# Shaping a minibinder against a bacterial TonB-dependent receptor

The target was a bacterial TonB-dependent receptor, possibly a single domain of it.

Target sequence: MSLRPIQLAVLCGGLAIGAVAGAPAHAETSIQISLKSRYLTLLDGGKVIGKYPIAIGAPESPTPAGSYAITKMDPAPTYHKKGKVIAPGPKNPVGVRYMAYVQIGTGEYAIHGTAWPSWVKLRSAVSLGCIRMLNNDVIQVFNRVNVGTPVVVTNN

The starting binder was a 65-residue helical miniprotein: QSLEEREDKEYVELLKEPLTQAIGGGSRDWRRFRSAFREHVREKGLSRRRAMRLLRRIMREVENQ

The two are predicted to dock like this:
């Protein structure tokens, strides 16, 4: 009496499930942020597909380094401060897209657009900790990522 | 000479928004403008004389908006 169910289970389970490269193109994308150079790099399968200037947190409100992942994506963010509500768009302080990647205490850290492109072009350390991008650039990144896309922030 | 003027024009355009925010804001906004201006002076290696000329031009152009 031959016990050969193992051969069938190994062939079906291991090869068919693990070998399927059906992951969406977005599942292979990742974001690297350098606080030293103040650029955001978008990678797909380890290949750089975009590199964008960014503004980062001011010295008194620094962007925390670490390994994170996108937790929330908003294609049309509204802005709320001191009872003011600003509609989505290029005049909105968070610009045209918003992608949160970590909550630390009461602070949500995100990659978003801007109403003030000069700070981003200057690559200035001026935010409360979030990563600011030009509105056209953040749209390109937003279209290539998903919730769960890695976001790695380094001081290098 | 012509390269210097082109570079100065570019910096004036970039620094208008930061200065506008500083004028309309408080001490934090002025510190941010000052920090951004100093970073550019350092990164581009501007002489003190060229940096002061650039600063005066930015201030003049923001006033004329």

The site centred on target residues Ala115 to Val126, including a short helix bearing Ser118, Trp119 and Leu122. Lys36, Ser37, Arg38, Pro59 and Glu60 completed it. All structures and binding changes here were computed, and none was checked by measurement.

## 1. p.His40Leu

The replacement p.His40Leu was predicted to make the binder less potent than the starting design. His40, in binder helix 2, had only grazed target Leu122. Leucine might have suited that hydrophobic neighbour, but the mutant could not be placed reliably, and so faint a contact did not explain the loss.

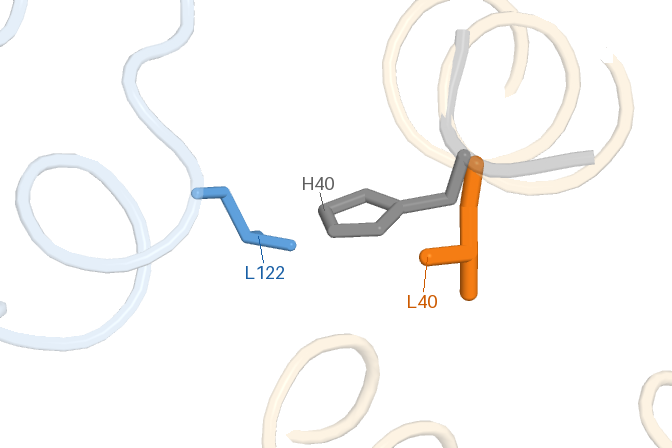
The p.His40Leu mutant overlaid on the earlier pose near target Leu122, with the old side chain gray, the new one orange and target residues blue. In every panel, a dashed line is a polar contact in that particular model; a bond that most other predictions lack is treated as absent in the text.

## 2. p.Glu13Met, p.Leu14Phe and p.Arg28Leu

Under p.Glu13Met, p.Leu14Phe and p.Arg28Leu, predicted affinity went down. Leu14, in binder helix 1, had rested against target Lys121 and Leu122, with a backbone hydrogen bond to Ser118. Binder Glu13 had no lasting contact, and Arg28 merely brushed target Glu60 and Leu128. The mutant's pose was uncertain. Phenylalanine may have crowded the interface, although no replacement was isolated.

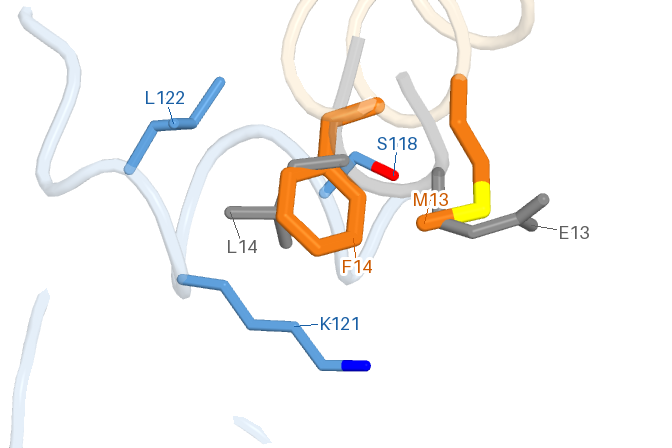
The p.Leu14Phe and p.Glu13Met replacements with target Ser118, Lys121 and Leu122.

## 3. p.Pro18Gln

Against the best design so far, still the original, p.Pro18Gln lost on predicted affinity. Pro18, in binder helix 1, had nestled against target Ser118 and Trp119, and no dependable pose emerged without it. A flexible, polar glutamine was probably a poor substitute for a compact ring beside tryptophan.

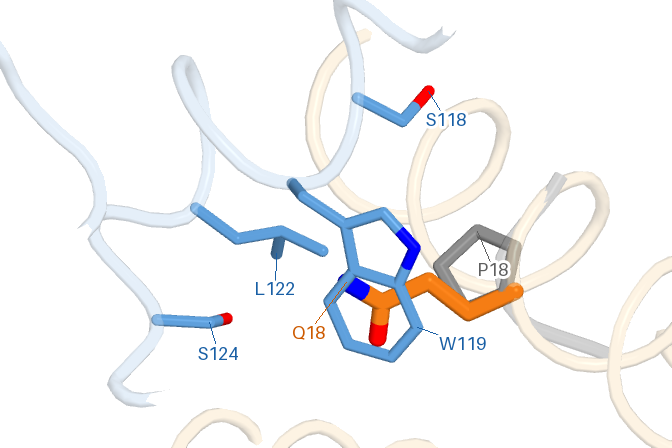
The p.Pro18Gln mutant overlaid on the earlier pose near target Ser118, Trp119 and Leu122.

## 4. p.Pro18Tyr

The p.Pro18Tyr mutant was expected to bind less potently, and its placement was unresolved. Tyrosine offered an aromatic face to target Trp119, but its bulk may not have fitted where proline had sat.

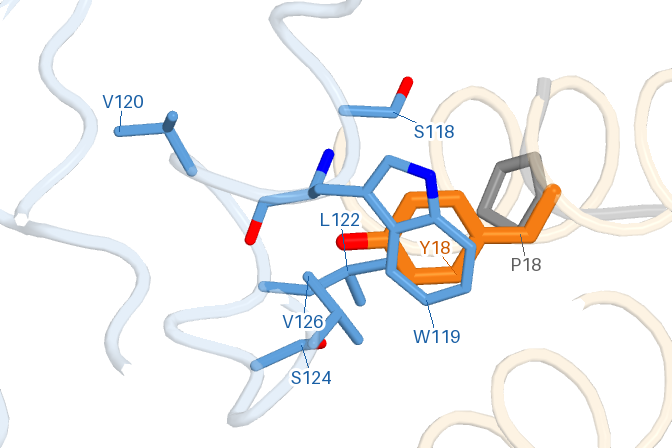
The p.Pro18Tyr mutant overlaid on the earlier pose near target Ser118, Trp119 and Leu122.

## 5. p.Glu17Phe, p.Gln21Phe and p.Arg28His

With p.Glu17Phe, p.Gln21Phe and p.Arg28His, computed affinity fell. In binder helix 1, Glu17 and Gln21 had both leaned on target Trp116, and Gln21 also touched and hydrogen-bonded to Trp119. Binder Arg28 was peripheral. Adding aromatic rings beside these tryptophans gave no credible pose, though the responsible replacement remained unknown.

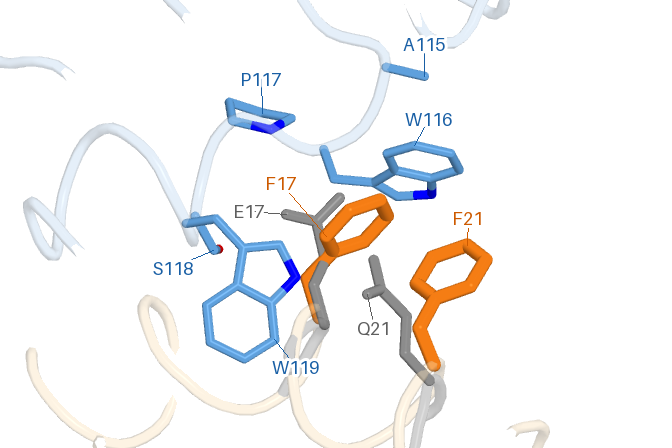
The p.Gln21Phe and p.Glu17Phe replacements overlaid on the earlier pose near target Trp116 and Trp119.

## 6. p.Gln21Ile

The replacement p.Gln21Ile was predicted to make the binder more potent. Isoleucine gave up glutamine's contact with target Trp116 and hydrogen bond to Trp119, but still lay against Trp119. A compact hydrocarbon may have suited that ring while costing less to strip of water. This mutant became the best design so far.

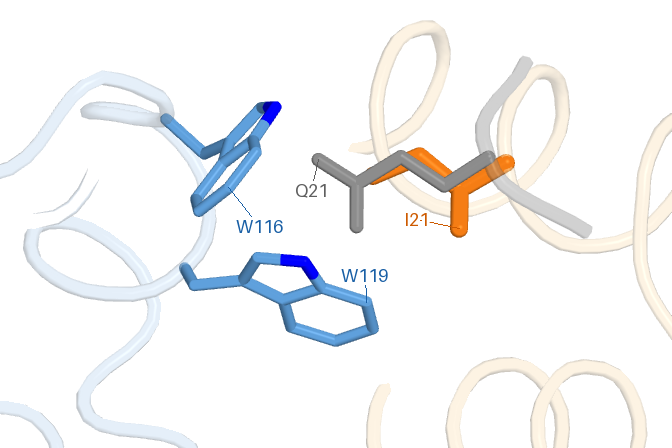
The p.Gln21Ile replacement beside target Trp116 and Trp119.

## 7. p.Glu17Asn

Under p.Glu17Asn, predicted affinity dropped steeply. In the best design so far, binder Glu17 touched target Trp116 and Ser118 and hydrogen-bonded to the Ser118 backbone. The mutant had no trustworthy pose, suggesting that glutamate's reach or charge mattered.

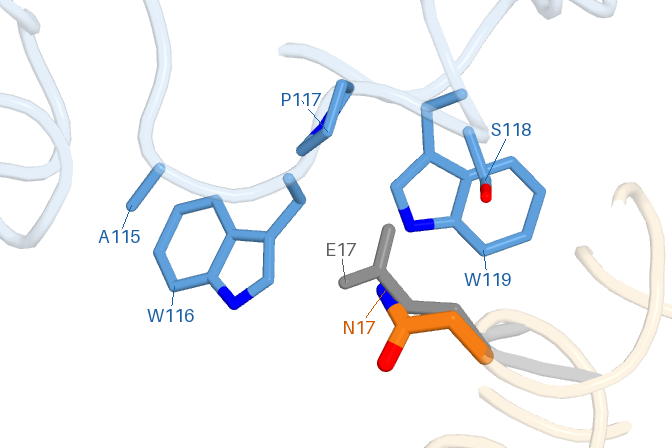
The p.Glu17Asn mutant overlaid on the earlier pose near target Trp116 and Ser118.

## 8. p.Pro18Ala

Against the best design so far, p.Pro18Ala lost heavily on computed affinity and could not be positioned with confidence. Alanine is small and favors helices, so bulk alone could not explain the losses at this position. Proline's fit against target Ser118 and Trp119, or its shaping of the binder helix, seemed important.

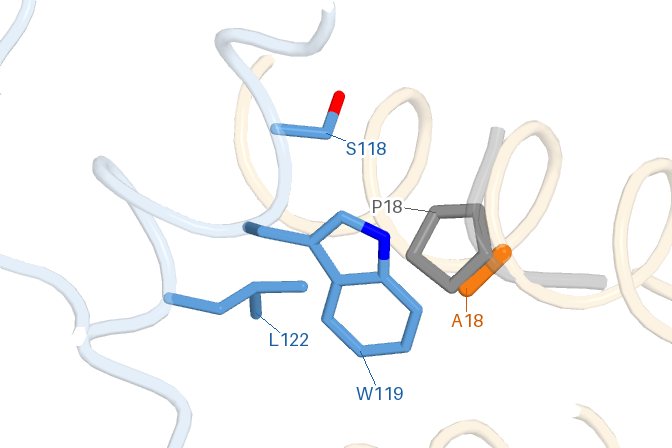
The p.Pro18Ala mutant overlaid on the earlier pose near target Ser118, Trp119 and Leu122.

## 9. p.Glu17Ser, p.Arg28Phe and p.Glu39Gln

Together, p.Glu17Ser, p.Arg28Phe and p.Glu39Gln were predicted to leave the binder far less potent. Serine shortened the side chain bonded to target Ser118, and glutamine removed the charge behind binder Glu39's salt bridge to target Arg38. Binder Arg28 had only skimmed target Glu60. No reliable pose remained, and the blame could not be divided.

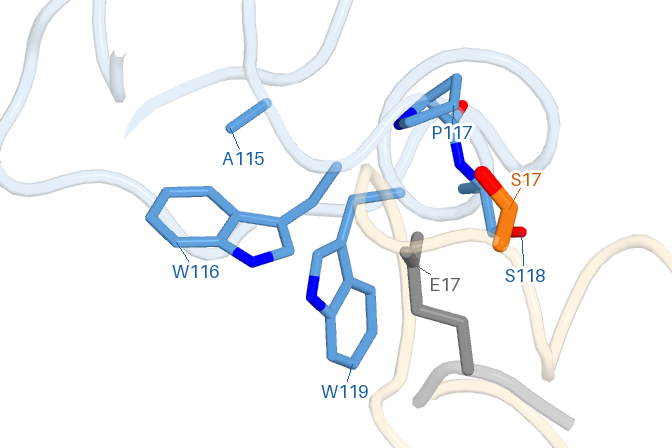
The p.Glu17Ser replacement overlaid on the earlier pose near target Trp116 and Ser118.

## 10. p.Ser35Arg

With p.Ser35Arg, predicted affinity rose. Ser35, in binder helix 2, had made no consistent contact. Arginine lay against target Pro59, formed a salt bridge with Glu60 and hydrogen-bonded to the Ala125 backbone. Its length and positive charge apparently recruited a loop beyond serine's reach. The replacement was carried forward alongside Ile21.

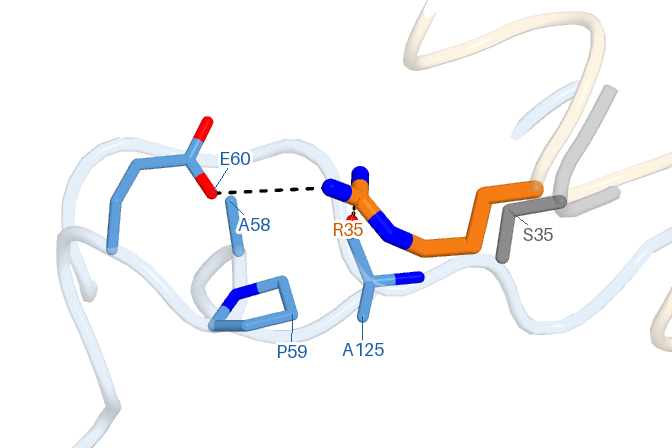
The p.Ser35Arg replacement with target Pro59, Glu60 and Ala125.

## 11. p.Pro18Ala, p.Asp29Met and p.Gly45Arg

The mutant combining p.Pro18Ala, p.Asp29Met and p.Gly45Arg lost to the best design so far by a wide predicted margin, and its pose was unclear. Neither Asp29 in binder helix 2 nor Gly45 in a binder loop had engaged the target steadily. Removing proline from beside target Ser118 and Trp119 was the likeliest cause, given its earlier effect alone.

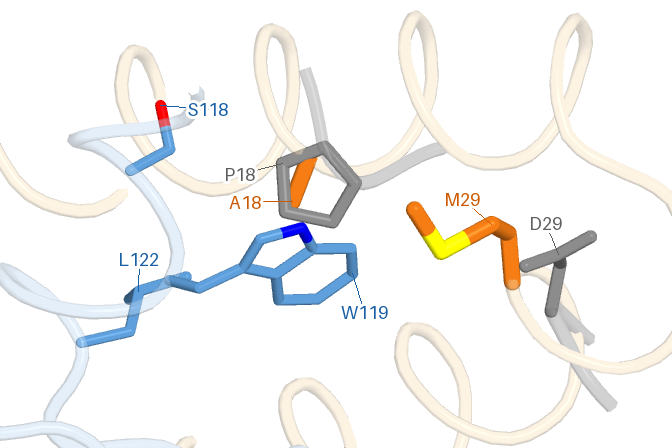
The p.Pro18Ala and p.Asp29Met replacements with target Ser118, Trp119 and Leu122.

## 12. p.Thr20Glu, p.Glu43Trp and p.Ile58Thr

The combination of p.Thr20Glu, p.Glu43Trp and p.Ile58Thr was predicted to make the binder far more potent. In binder helix 2, Glu43 had formed a salt bridge with target Arg123. Trp43 instead lay against target Arg38 and Arg123 and hydrogen-bonded to the Lys36 backbone, plausibly because a broad indole pairs well with arginine's flat, charged end. Binder positions 20 and 58, in helices 1 and 3, had no stable contact before or after.

The pose also shifted. Binder Tyr11, Phe33 and Glu39 gained contacts with target Leu122, Trp119 and Pro59, respectively. Binder Leu15 left target Leu122, Glu17 left Trp116, and Arg32 lost its hydrogen bond to the Val126 backbone. The gain could not be assigned to one replacement, and all three were kept.

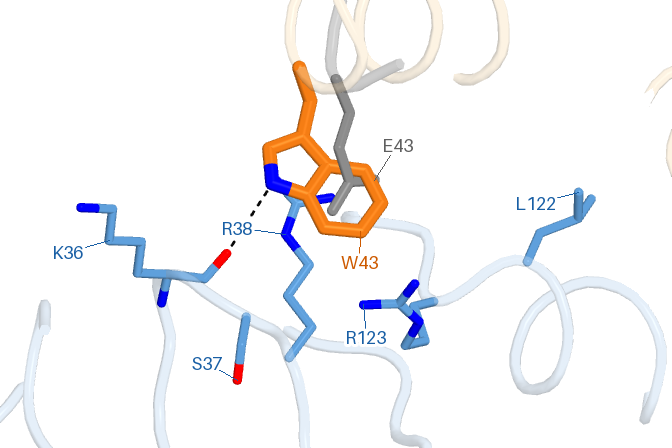
The p.Glu43Trp replacement near target Lys36, Arg38 and Arg123, with the old binder overlaid on the new pose.

## 13. p.Leu14Ala, p.Ala36Asn and p.His40Arg

Under p.Leu14Ala, p.Ala36Asn and p.His40Arg, computed affinity fell sharply. Binder Leu14 had covered target Lys121 and Leu122, while Ala36 and His40 in helix 2 now met target Trp119 and Leu122, respectively. The mutant had no convincing pose. Trimming leucine and bringing polar or charged groups to this hydrophobic patch could each have contributed.

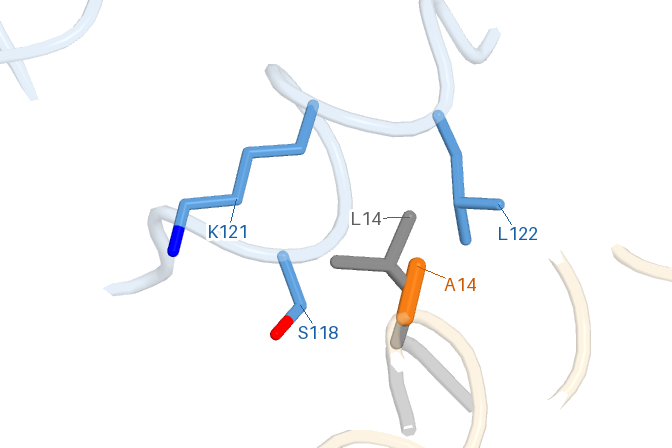
The p.Leu14Ala replacement beside target Ser118, Lys121 and Leu122.

## 14. p.Pro18Ala

Against the new best design so far, p.Pro18Ala lost heavily on predicted affinity. This time a pose was obtained, in which alanine still touched target Trp119 but no longer met Ser118. That supported the inference that proline's ring fitted both residues at once.

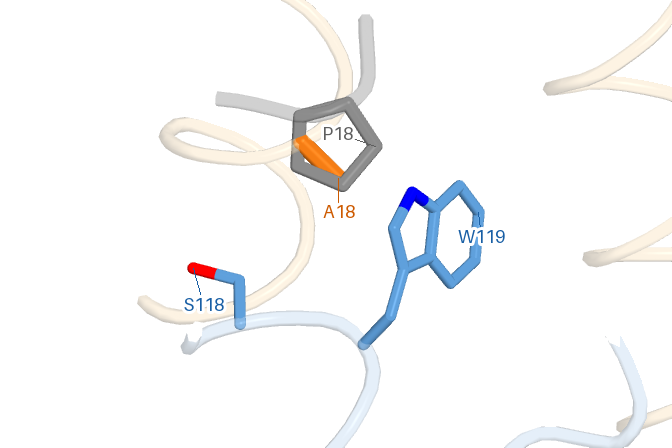
The p.Pro18Ala replacement beside target Ser118 and Trp119.

## 15. p.Trp43Tyr

The replacement p.Trp43Tyr was expected to make the binder much less potent, and the mutant could not be placed securely. Aromatic character alone seemed insufficient. Tyrosine's smaller ring and differently placed donor may not have spanned target Arg38 and Arg123 while reaching the Lys36 backbone.

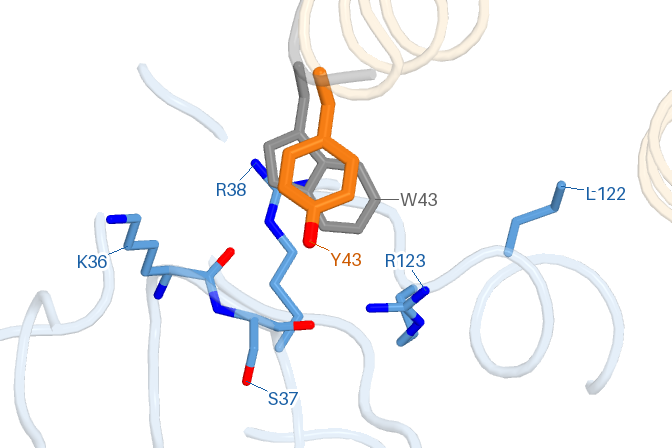
The p.Trp43Tyr mutant overlaid on the earlier pose near target Lys36, Arg38 and Arg123.

## 16. p.Gly24Val

Under p.Gly24Val, predicted affinity held roughly steady. Neither glycine nor valine at this position in binder helix 1 made lasting contact with the target, so the added bulk apparently had nothing to engage. It was not kept.

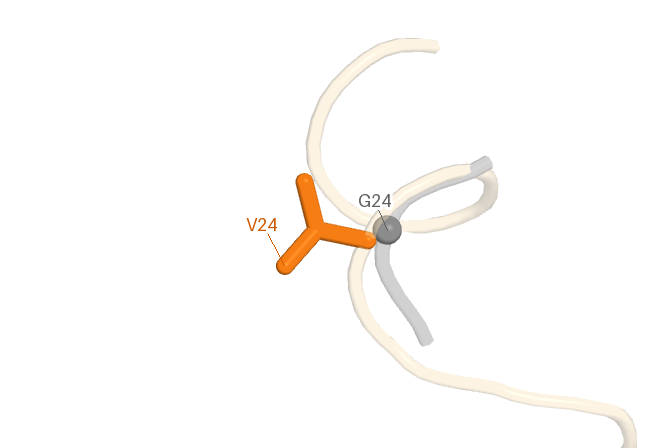
The p.Gly24Val replacement, with no target residue near enough to draw.

## What the predictions favor

The best design overall was mutant 12, carrying p.Thr20Glu, p.Gln21Ile, p.Ser35Arg, p.Glu43Trp and p.Ile58Thr. It was predicted to bind far better than the start, with a confidently modelled interface.

Final sequence: QSLEEREDKEYVELLKEPLEIAIGGGSRDWRRFRRAFREHVRWKGLSRRRAMRLLRRTMREVENQ

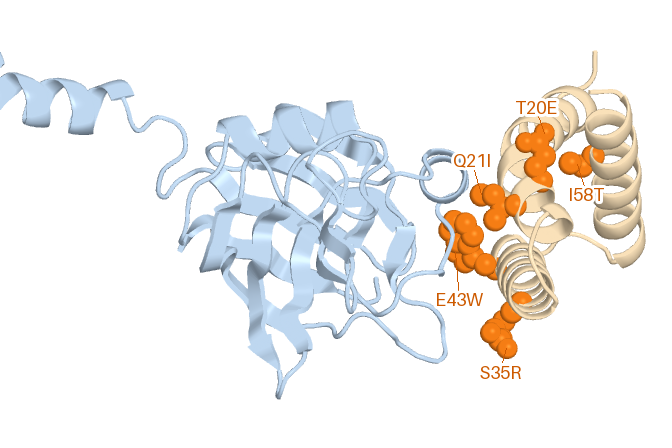
The final complex, with the target pale blue, the binder pale orange and side chains differing from the start as orange spheres.

The predictions favored close, largely nonpolar cover for the target's short helix: binder Pro18, Phe33 and Ala36 on Trp119, and Tyr11, Leu14 and His40 on Leu122. Binder Glu17 and the Leu14 backbone added hydrogen bonds to target Ser118. Isoleucine was preferred to glutamine at binder position 21, although its Trp119 contact did not feature in the final interface.

Around this patch, the models favored complementary charges, with binder Arg35 facing target Glu60 and binder Glu39 facing target Arg38. They also favored tryptophan at position 43, against target Arg38 and Arg123. Binder Lys44 remained near the like-charged target Arg123, a possible liability that went untested.

The clearest changes to avoid were replacing binder Pro18, shortening Glu17 to asparagine, and swapping Trp43 for tyrosine or His40 for leucine. Changes at Leu14 and Glu39 were disfavored too, but only in combination with others.